# Fitting an antibody Fv to an AraC/XylS-type domain

A lysine sits at the heart of this site, on a helix it shares with several arginines. The target is an HTH araC/xylS-type domain-containing protein from Pseudomonas putida. All structures and binding effects here are computed rather than measured, and could be mistaken.

Target sequence: MSLSLQGRLSRSRERLVKRLILDRLASGIEVQALADACYLSRSHFSRAFKRSTGVAPQLWIQQQRIVRARKLLRGSDLSLSQIALECGFCDQAHFCRSFARAVGDTPLGWRAGS

Starting Fv: VH: QVQLKESGPGLVAPSQSLSITCTVSGFPLSSHIVHWVRQPPGKGLEWLGVIYKRGKGFYNSALMSRVSISKDNSKSQVFLKMKSLQTDDTAMYYCARDVDDSDTVPEAMDYWGQGTSVTVSS VL: QAVVTQESALTTSPGETVTLTCRSSTGAVAGAHQANWVQEKPDHLFTGLIGGANNRLPGVPARFSGSLIGDKAALTITGAQTEDEAIYFCALLYSQYWVFGGGTKLTVL

Here is the predicted structure of the unmutated complex.
């Protein structure tokens, strides 16, 4: 369904919250804090974010962790435990499970290209 | 300003090898990822592979290791090589830069070259 | 191998909102597919528009937006302009490989 522009985040609010998420990806950021930065209630922010991006804020955050992990796996020599920490996963085991579920390949398989 | 320009042989006989050079300017090749994509006449785009900043290439599995990508950072050049060409390898060949900003935009092909035409004909 | 499917052609008028879609043969398009949208204008002029399904690339006009809608990736042009007449390709990342759709020819009358 192609939704109307009503109920979406403004361009500036969308840019702001995406930047906040990416800047705090490793340390974590609460959805409430994102809503507060937009001067919206949590429920209103979550609906507006989903209309703007197609996904809920928490799912979008998890997707960015996987994107950053892909970049680190092929752009650095960091270990899997270091990558898990840099991306905001609680430990290496959590990272490996989340990556495999999202990507369909293990982190080491992705790094190697096989 | 960011520019990519492809240069290739134009015409290649079947079973021969192809070499195309992508010359880049306006950004340091050592800090960017570069993709290769082709477009057969009247058809859509086909991704061929990518070379990462550190020089490792990753390729479309459908091409069965016929493709290799390498680069020379000091010359600002990326090289596409393909072996065992057949007539269905006739296409426009493009190099495309990946986005520099790893913190704000995921992997994306932002700037493209103008392409070089390769015809495989006996 | 996965197939990425787009509308072959769409027609719109200046000022209208149009949505182009991108479907995966393997199921729902998800964030890990990192949907890309690329514009081709005449004489092989390719420009990236959207990465990661919903991230507008620098310099891209604000009327272009990307999202995940239902099981598909979507490119929406809000207030189409005559210069938006072009072919629009989507690309989806299947773990190791990018696969492009066939492209949508957008006509703006």
């Amino acid at each position: 369904m192609s939704l109307s522009l009503q109920g979406r985040l403004s361009r500036s609010r969308e840019r702001l919250v995406k930047r906040l998420i990416l800047d705090r990806l490793a340390s974590g950021i609460e959805v409430q804090a994102l809503a507060d930065a937009c001067y919206l209630s949590r429920s209103h922010f979550s609906r507006a974010f989903k209309r703007s991006t197609g996904v809920a804020p928490q799912l979008w955050i998890q997707q960015q962790r996987i994107v950053r992990a892909r970049k680190l796996l092929r752009g650095s020599d960091l270990s899997l435990s270091q990558i898990a920490l840099e991306c905001g996963f609680c430990d290496q085991a959590h990272f490996c499970r989340s990556f495999a579920r999202a990507v369909g390949d293990t982190p080491l398989g992705w790094r190697a290209g096989s | 300003q960011v520019q990519l320009k492809e240069s290739g042989p134009g015409l290649v006989a079947p079973s021969q090898s192809l070499s195309i050079t992508c010359t880049v300017s306006g950004f340091p090749l050592s800090s960017h990822i570069v993709h290769w994509v082709r477009q057969p006449p009247g058809k859509g785009l086909e991704w061929l592979g990518v070379i990462y900043k550190r020089g490792k290439g990753f390729y479309n599995s459908a091409l069965m290791s016929r493709v290799s990508i390498s680069k020379d950072n000091s010359k600002s050049q990326v090289f596409l090589k393909m072996k065992s060409l057949q007539t269905d390898d006739t296409a426009m060949y493009y190099c495309a830069r990946d986005v520099d900003d790893s913190d704000t935009v995921p992997e994306a092909m932002d700037y493209w070259g103008q392409g070089t035409s390769v015809t495989v004909s006996s | 191998q996965a197939v990425v499917t787009q509308e072959s052609a769409l027609t719109t008028s200046p000022g209208e909102t149009v949505t182009l879609t991108c479907r995966s043969s393997t199921g729902a398009v998800a964030g890990a597919h990192q949907a890309n949208w690329v514009q081709e204008k005449p004489d092989h002029l390719f420009t990236g528009l959207i990465g990661g399904a919903n991230n507008r690339l620098p310099g891209v006009p604000a009327r272009f937006s990307g999202s995940l809608i239902g099981d598909k990736a979507a490119l929406t042009i809000t207030g189409a302009q005559t210069e938006d007449e072009a072919i629009y390709f989507c690309a989806l990342l299947y773990s190791q490989y990018w696969v492009f759709g066939g492209g949508t020819k957008l006509t703006v009358l």

Binder residues are marked HC (heavy chain) or LC (light chain), and unmarked residues are the target's. Numbering is sequential along each chain, not an antibody scheme. "The template" means the best design so far.

## Trial 1: LC Ser95Tyr

LC Ser95, in CDR-L3, rests against Val103. Relative to the template, LC Ser95Tyr is predicted to strongly disfavor complex formation. No reliable pose emerges, so contacts cannot explain why. The ring may be hard to accommodate in this version of the interface.

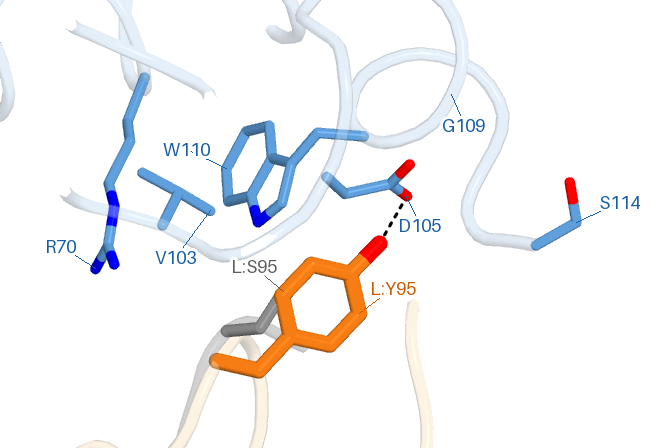
LC Ser95Tyr near Arg70, Val103, Asp105 and Trp110, with the old side chain gray, the new one orange and target residues blue. Dashes in these pictures mark polar contacts in a single prediction; only those that persist from model to model count as bonds in the text.

## Trial 2: HC Tyr52Lys, HC Asp103Gln, LC Leu93Asn

HC Tyr52 packs against Arg74, HC Asp103 forms a salt bridge with Arg68, and LC Leu93 leans on Arg70. Together, the changes seem to hurt predicted binding badly. The model finds no convincing placement. Adding a positive charge and removing a negative one plausibly suits these arginines poorly, but no substitution can be singled out.

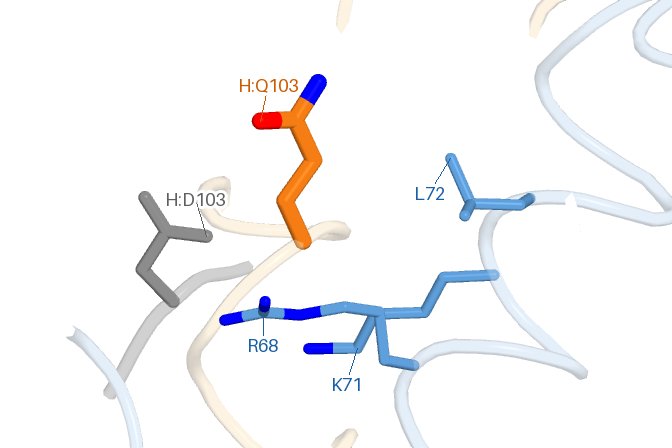
HC Asp103Gln near Arg68 and Lys71, overlaid on the template's pose.

## Trial 3: LC Ser95Gly

Consider LC Ser95Gly, which removes the side chain touching Val103 and is expected to worsen binding greatly. There is no dependable pose to inspect. Glycine may loosen CDR-L3 while offering Val103 little to pack against.

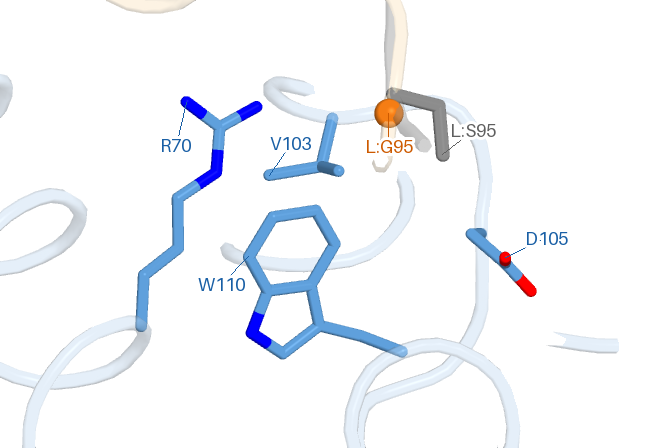
LC Ser95Gly near Val103 and Asp105, overlaid on the template's pose.

## Trial 4: LC Asn54Ser

LC Asn54, in CDR-L2, hydrogen-bonds to Lys18, Trp60 and the backbone of Thr53, which it also packs against. LC Asn54Ser is predicted to favor complex formation, and joins the template.

Serine keeps the backbone and side-chain bonds to Lys18 and the Thr53 packing, but gives up the other hydrogen bonds. A smaller polar group may simply fit more comfortably.

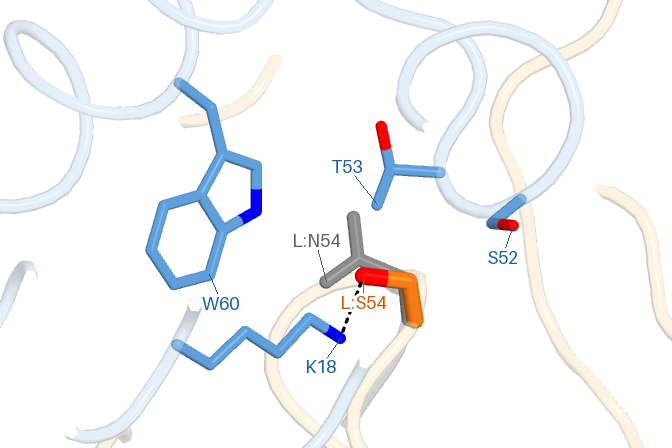
LC Asn54Ser beside Lys18, Thr53 and Trp60.

## Trial 5: HC Arg54Met, HC Val105Leu, HC Pro106Ser

HC Arg54, in CDR-H2, lies on Gly75 and Ser76 and pairs with Asp77. In CDR-H3, the HC Val105 backbone bonds to Lys71, while HC Pro106 grazes Val67 and Lys71. The combination seems to help predicted binding, and all three are carried forward.

Methionine keeps the packing without the salt bridge. Leucine reaches Leu22 and Gln64, and serine takes over the backbone bond to Lys71. Elsewhere, HC Asp98 pairs with Lys71, HC Lys56 bonds to the Ala112 backbone, and light-chain contacts shift around Val103. CDR-H3 may be seated better, though the credit cannot be divided.

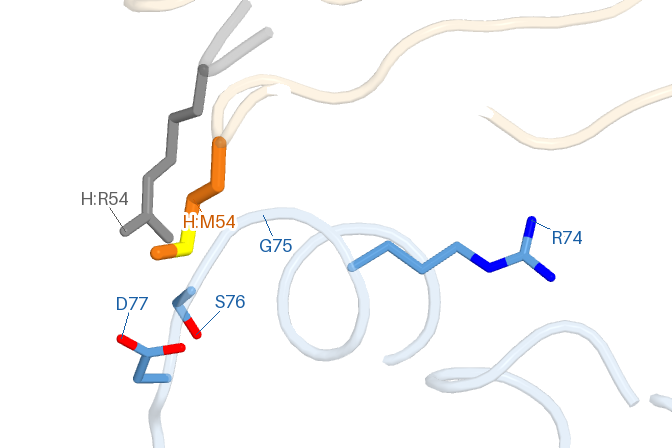
HC Arg54Met beside Gly75, Ser76 and Asp77.

## Trial 6: LC Ser95Tyr

LC Ser95 now hydrogen-bonds to the Val103 backbone. Consider LC Ser95Tyr on this background, where it is expected to improve binding. It enters the template.

Tyrosine packs against Val103, Asp105 and Trp110, hydrogen-bonds to Asp105, and bonds through its backbone to Arg70. HC Leu105 also gains Val67 and Arg68. This same substitution fared very badly in trial 1, so the intervening changes presumably let the ring settle into this partly greasy, partly polar patch.

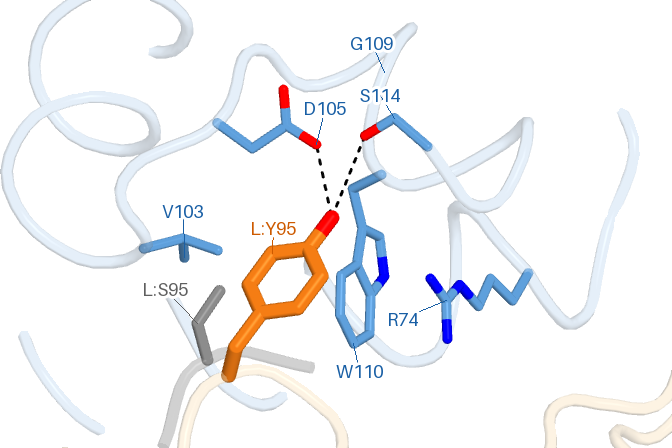
LC Ser95Tyr among Val103, Asp105 and Trp110.

## Trial 7: HC Phe58Ile

HC Phe58, in CDR-H2, covers Arg74 and Gly113. HC Phe58Ile seems to leave predicted complex formation about the same, so the template stands. Isoleucine retains Arg74 but loses Gly113, while HC Lys53 picks up Gly75. An aromatic ring looks optional here.

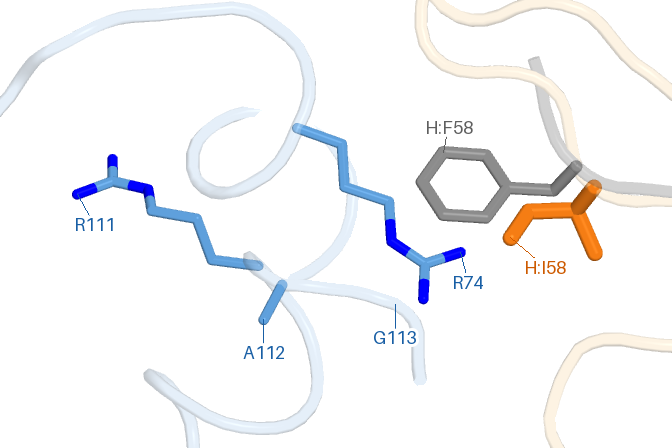
HC Phe58Ile near Arg74 and Gly113.

## Trial 8: HC Phe58Ile, HC Asp101Leu, LC Arg56Leu

HC Phe58 touches Arg74 and Gly113, HC Asp101 forms a salt bridge with Lys71, and LC Arg56 sits near the like-charged Arg11. These changes seem to do heavy damage to predicted binding. No trustworthy pose results. Since HC Phe58Ile was neutral alone, suspicion falls on the other two substitutions.

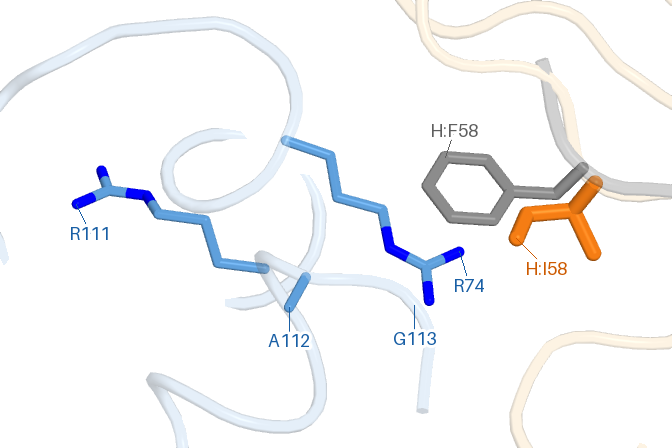
HC Phe58Ile near Arg74 and Gly113, overlaid on the template's pose.

## Trial 9: HC Ile33Leu, HC Thr104Ser, LC Ser54Asp

HC Ile33, in CDR-H1, packs against Lys71, HC Thr104 brushes Leu22, and LC Ser54 holds Lys18 and Thr53. Consider the three substitutions together, which are expected to weaken binding sharply.

Leucine makes no lasting contact, and the new HC serine bonds to Lys71. Aspartate pairs with Lys18 and bonds to Trp60, but sits close to the acidic Glu14. CDR-H3 also loses its backbone bonds to Arg19. Repulsion and lost contacts could each outweigh the gains.

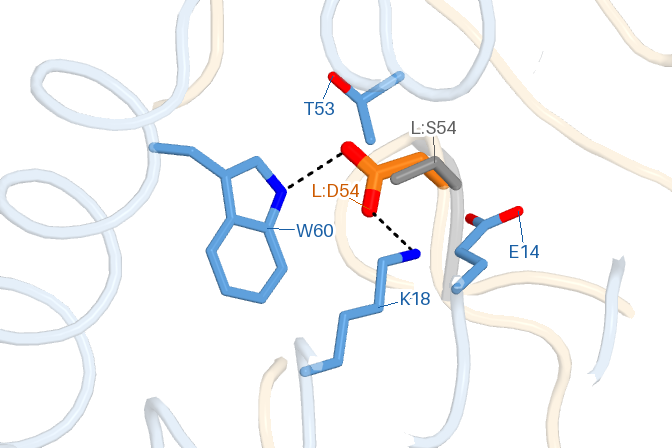
LC Ser54Asp among Glu14, Lys18, Thr53 and Trp60.

## Trial 10: LC Leu93Asp

LC Leu93 now makes only glancing contact with Arg70. Relative to the template, LC Leu93Asp is predicted to strongly disfavor the complex.

Aspartate does form a salt bridge with Arg70. However, LC Tyr95 loses its backbone bond to that arginine, HC Asp103 lets go of Arg19, and HC Leu105 leaves Val67. The leucine may matter mainly for positioning the neighboring loops.

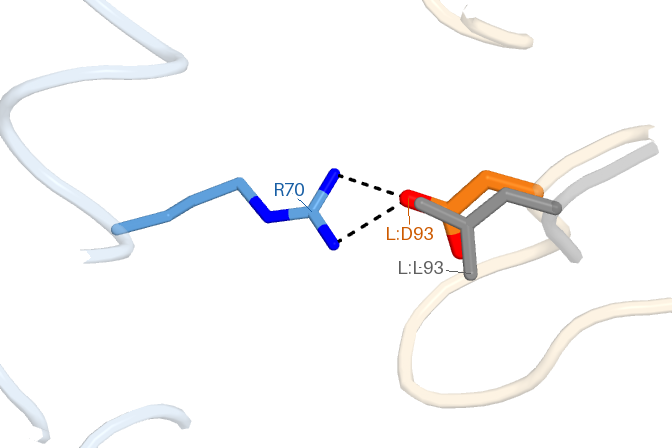
LC Leu93Asp beside Arg70.

## Trial 11: HC Tyr52Asn, HC Phe58Tyr, HC Asp101Val

HC Tyr52 and HC Phe58 both lie against Arg74, the latter also reaching Gly113, and HC Asp101 pairs with Lys71. The changes seem to hurt predicted binding severely. With no credible pose, the cause stays open, although losing either the HC Tyr52 ring or the acid could matter.

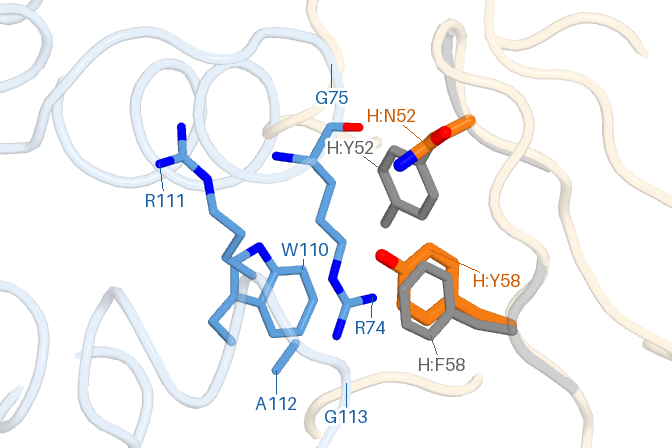
HC Phe58Tyr and HC Tyr52Asn near Arg74 and Gly113, overlaid on the template's pose.

## Trial 12: LC Ser54Gly

LC Ser54 hydrogen-bonds to Lys18 and packs against Thr53. Consider LC Ser54Gly, which tends to worsen modelled binding. Glycine only skims Lys18, and new contacts between LC Ala53 and Trp60 apparently fail to compensate. Serine's advantage probably comes from being small while still holding Lys18.

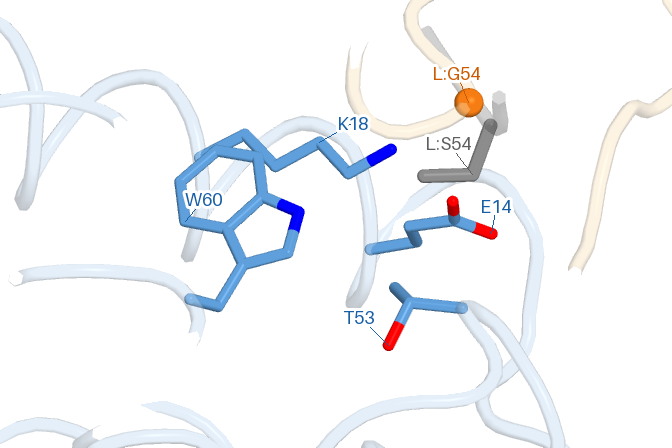
LC Ser54Gly near Lys18, Thr53 and Trp60.

## Trial 13: HC Phe58Trp, LC Ser54Thr, LC Tyr95Leu

HC Phe58 covers Arg74 and Gly113, LC Ser54 engages Lys18 and Thr53, and LC Tyr95 contacts Arg70, Val103, Asp105 and Trp110. The set is predicted to disfavor complex formation by a wide margin.

Tryptophan adds Ser114, threonine loses the backbone bond to Lys18, and leucine retains only Val103. The backbone pairing of LC Leu68 with Thr53 also disappears. Losing the tyrosine's network is a plausible cause, but it is not isolated.

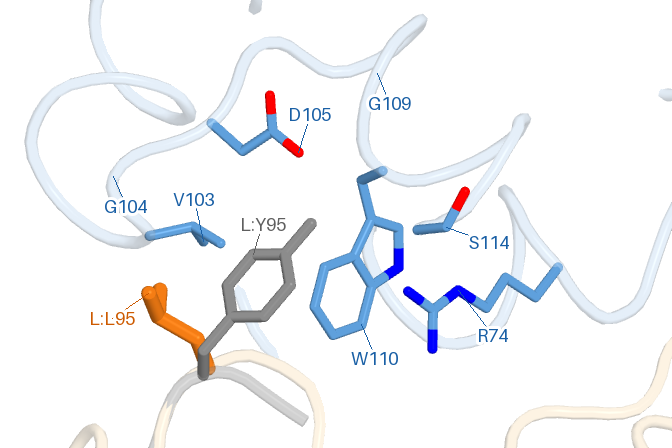
LC Tyr95Leu near Val103, Asp105 and Trp110.

## Trial 14: HC Asp101Leu

HC Asp101 forms a salt bridge with Lys71. On its own, HC Asp101Leu seems to hurt predicted binding greatly. The complex has no reliable pose, probably because leucine cannot balance the lysine's charge. Losing this acid could be enough to explain trials 8 and 11, which leaves LC Arg56Leu unresolved.

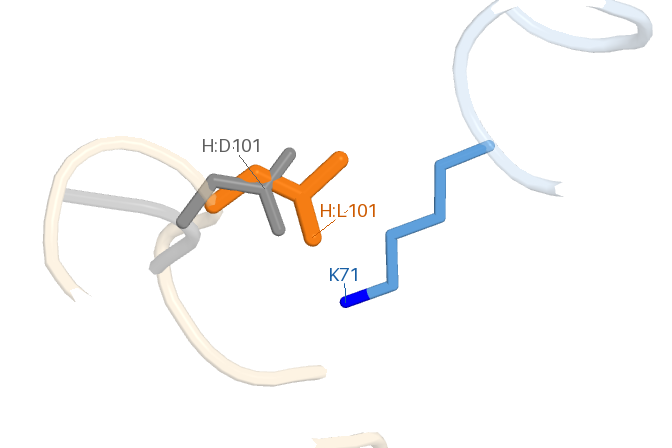
HC Asp101Leu beside Lys71, overlaid on the template's pose.

## Trial 15: HC Glu107His

HC Glu107, in CDR-H3, pairs with Arg70. Consider HC Glu107His, which is expected to make binding much worse. The model cannot place the variant with confidence. Histidine is mostly neutral, so it likely cannot replace a carboxylate against arginine.

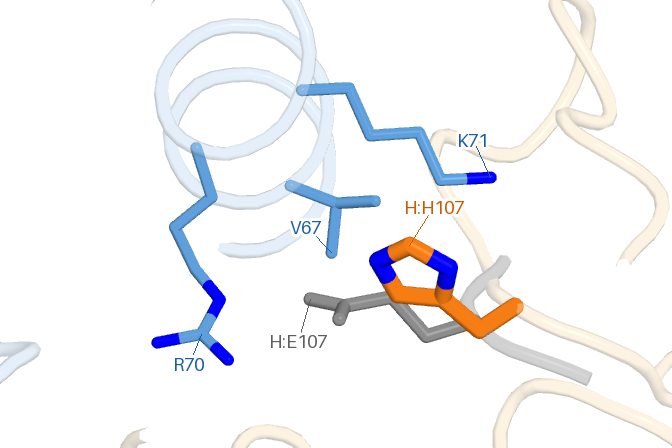
HC Glu107His near Val67, Arg70 and Lys71, overlaid on the template's pose.

## Trial 16: LC Leu93Gly

LC Leu93 lies at the edge of Arg70. Relative to the template, LC Leu93Gly is predicted to strongly disfavor the complex. No convincing pose appears, and so light a contact hardly explains the loss. As with aspartate, the result suggests that leucine supports the binder's own loops.

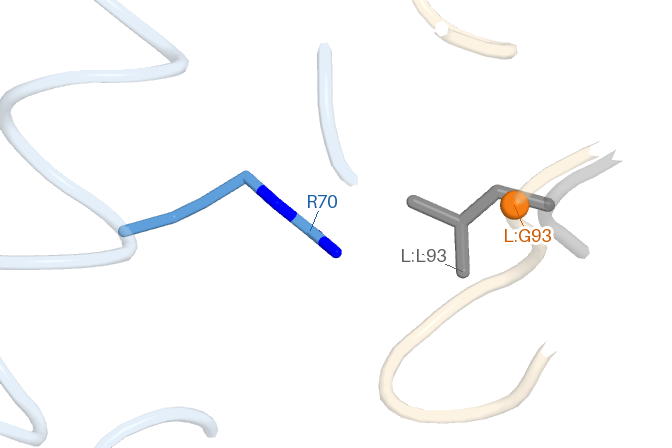
LC Leu93Gly beside Arg70, overlaid on the template's pose.

## Trial 17: HC Tyr52Phe

HC Tyr52 packs against Arg74. Removing its hydroxyl with HC Tyr52Phe seems to hurt predicted binding badly.

Phenylalanine still meets Arg74, but HC Ile33 and HC Asp98 lose Lys71, and HC Met54 loses Ser76. The hydroxyl has no evident target partner, so it may help organize the heavy-chain loops.

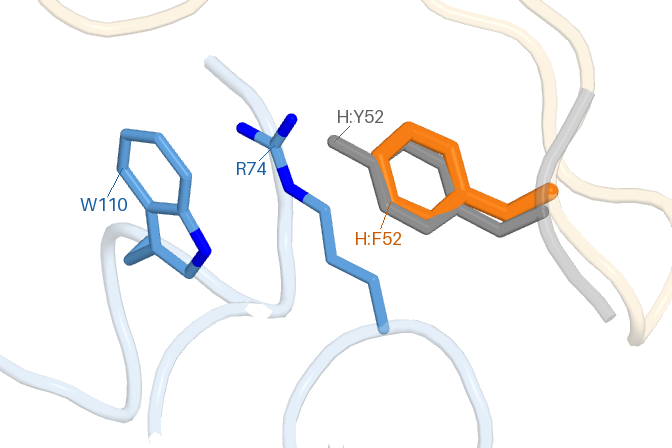
HC Tyr52Phe near Arg74 and Trp110.

## What this target wants

The best design is the template from trial 6, carrying HC Arg54Met, HC Val105Leu, HC Pro106Ser, LC Asn54Ser and LC Ser95Tyr. It is predicted to bind far better than the start, with a confidently modelled interface.

Final sequence: VH: QVQLKESGPGLVAPSQSLSITCTVSGFPLSSHIVHWVRQPPGKGLEWLGVIYKMGKGFYNSALMSRVSISKDNSKSQVFLKMKSLQTDDTAMYYCARDVDDSDTLSEAMDYWGQGTSVTVSS VL: QAVVTQESALTTSPGETVTLTCRSSTGAVAGAHQANWVQEKPDHLFTGLIGGASNRLPGVPARFSGSLIGDKAALTITGAQTEDEAIYFCALLYYQYWVFGGGTKLTVL

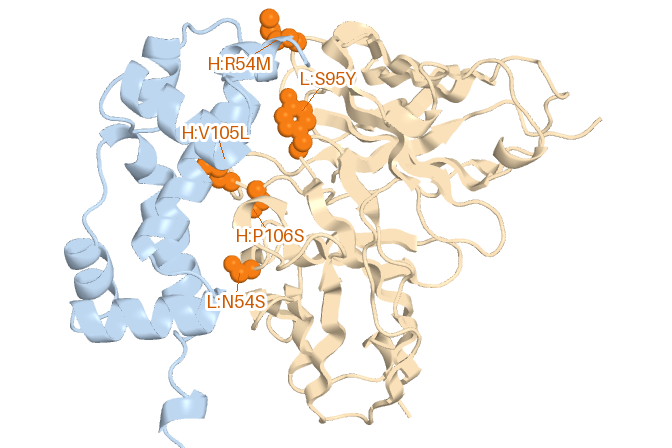
The final complex, with the target pale blue, the binder pale orange and side chains that differ from the start as orange spheres.

The predictions favor CDR-H3 acids facing the basic helix: HC Asp101, accompanied by HC Asp98, at Lys71, and HC Glu107 at Arg70. They favor tyrosine at HC 52 against Arg74, where HC 58 accepts either phenylalanine or isoleucine. HC Met54, HC Leu105 and HC Ser106 are supported as a group, with the leucine covering Leu22, Gln64, Val67 and Arg68.

On the light chain, they favor a small, neutral serine at LC 54 for Lys18, and leucine at LC 93. Tyrosine at LC 95 suits Val103, Asp105 and Trp110, but only once the earlier substitutions are present.

The predictions argue against removing HC Asp101, HC Glu107 or the HC Tyr52 hydroxyl, and against glycine at LC 54, 93 or 95. They also warn against adding acids just because the site is basic: aspartate at LC 93 gains a salt bridge yet fares far worse.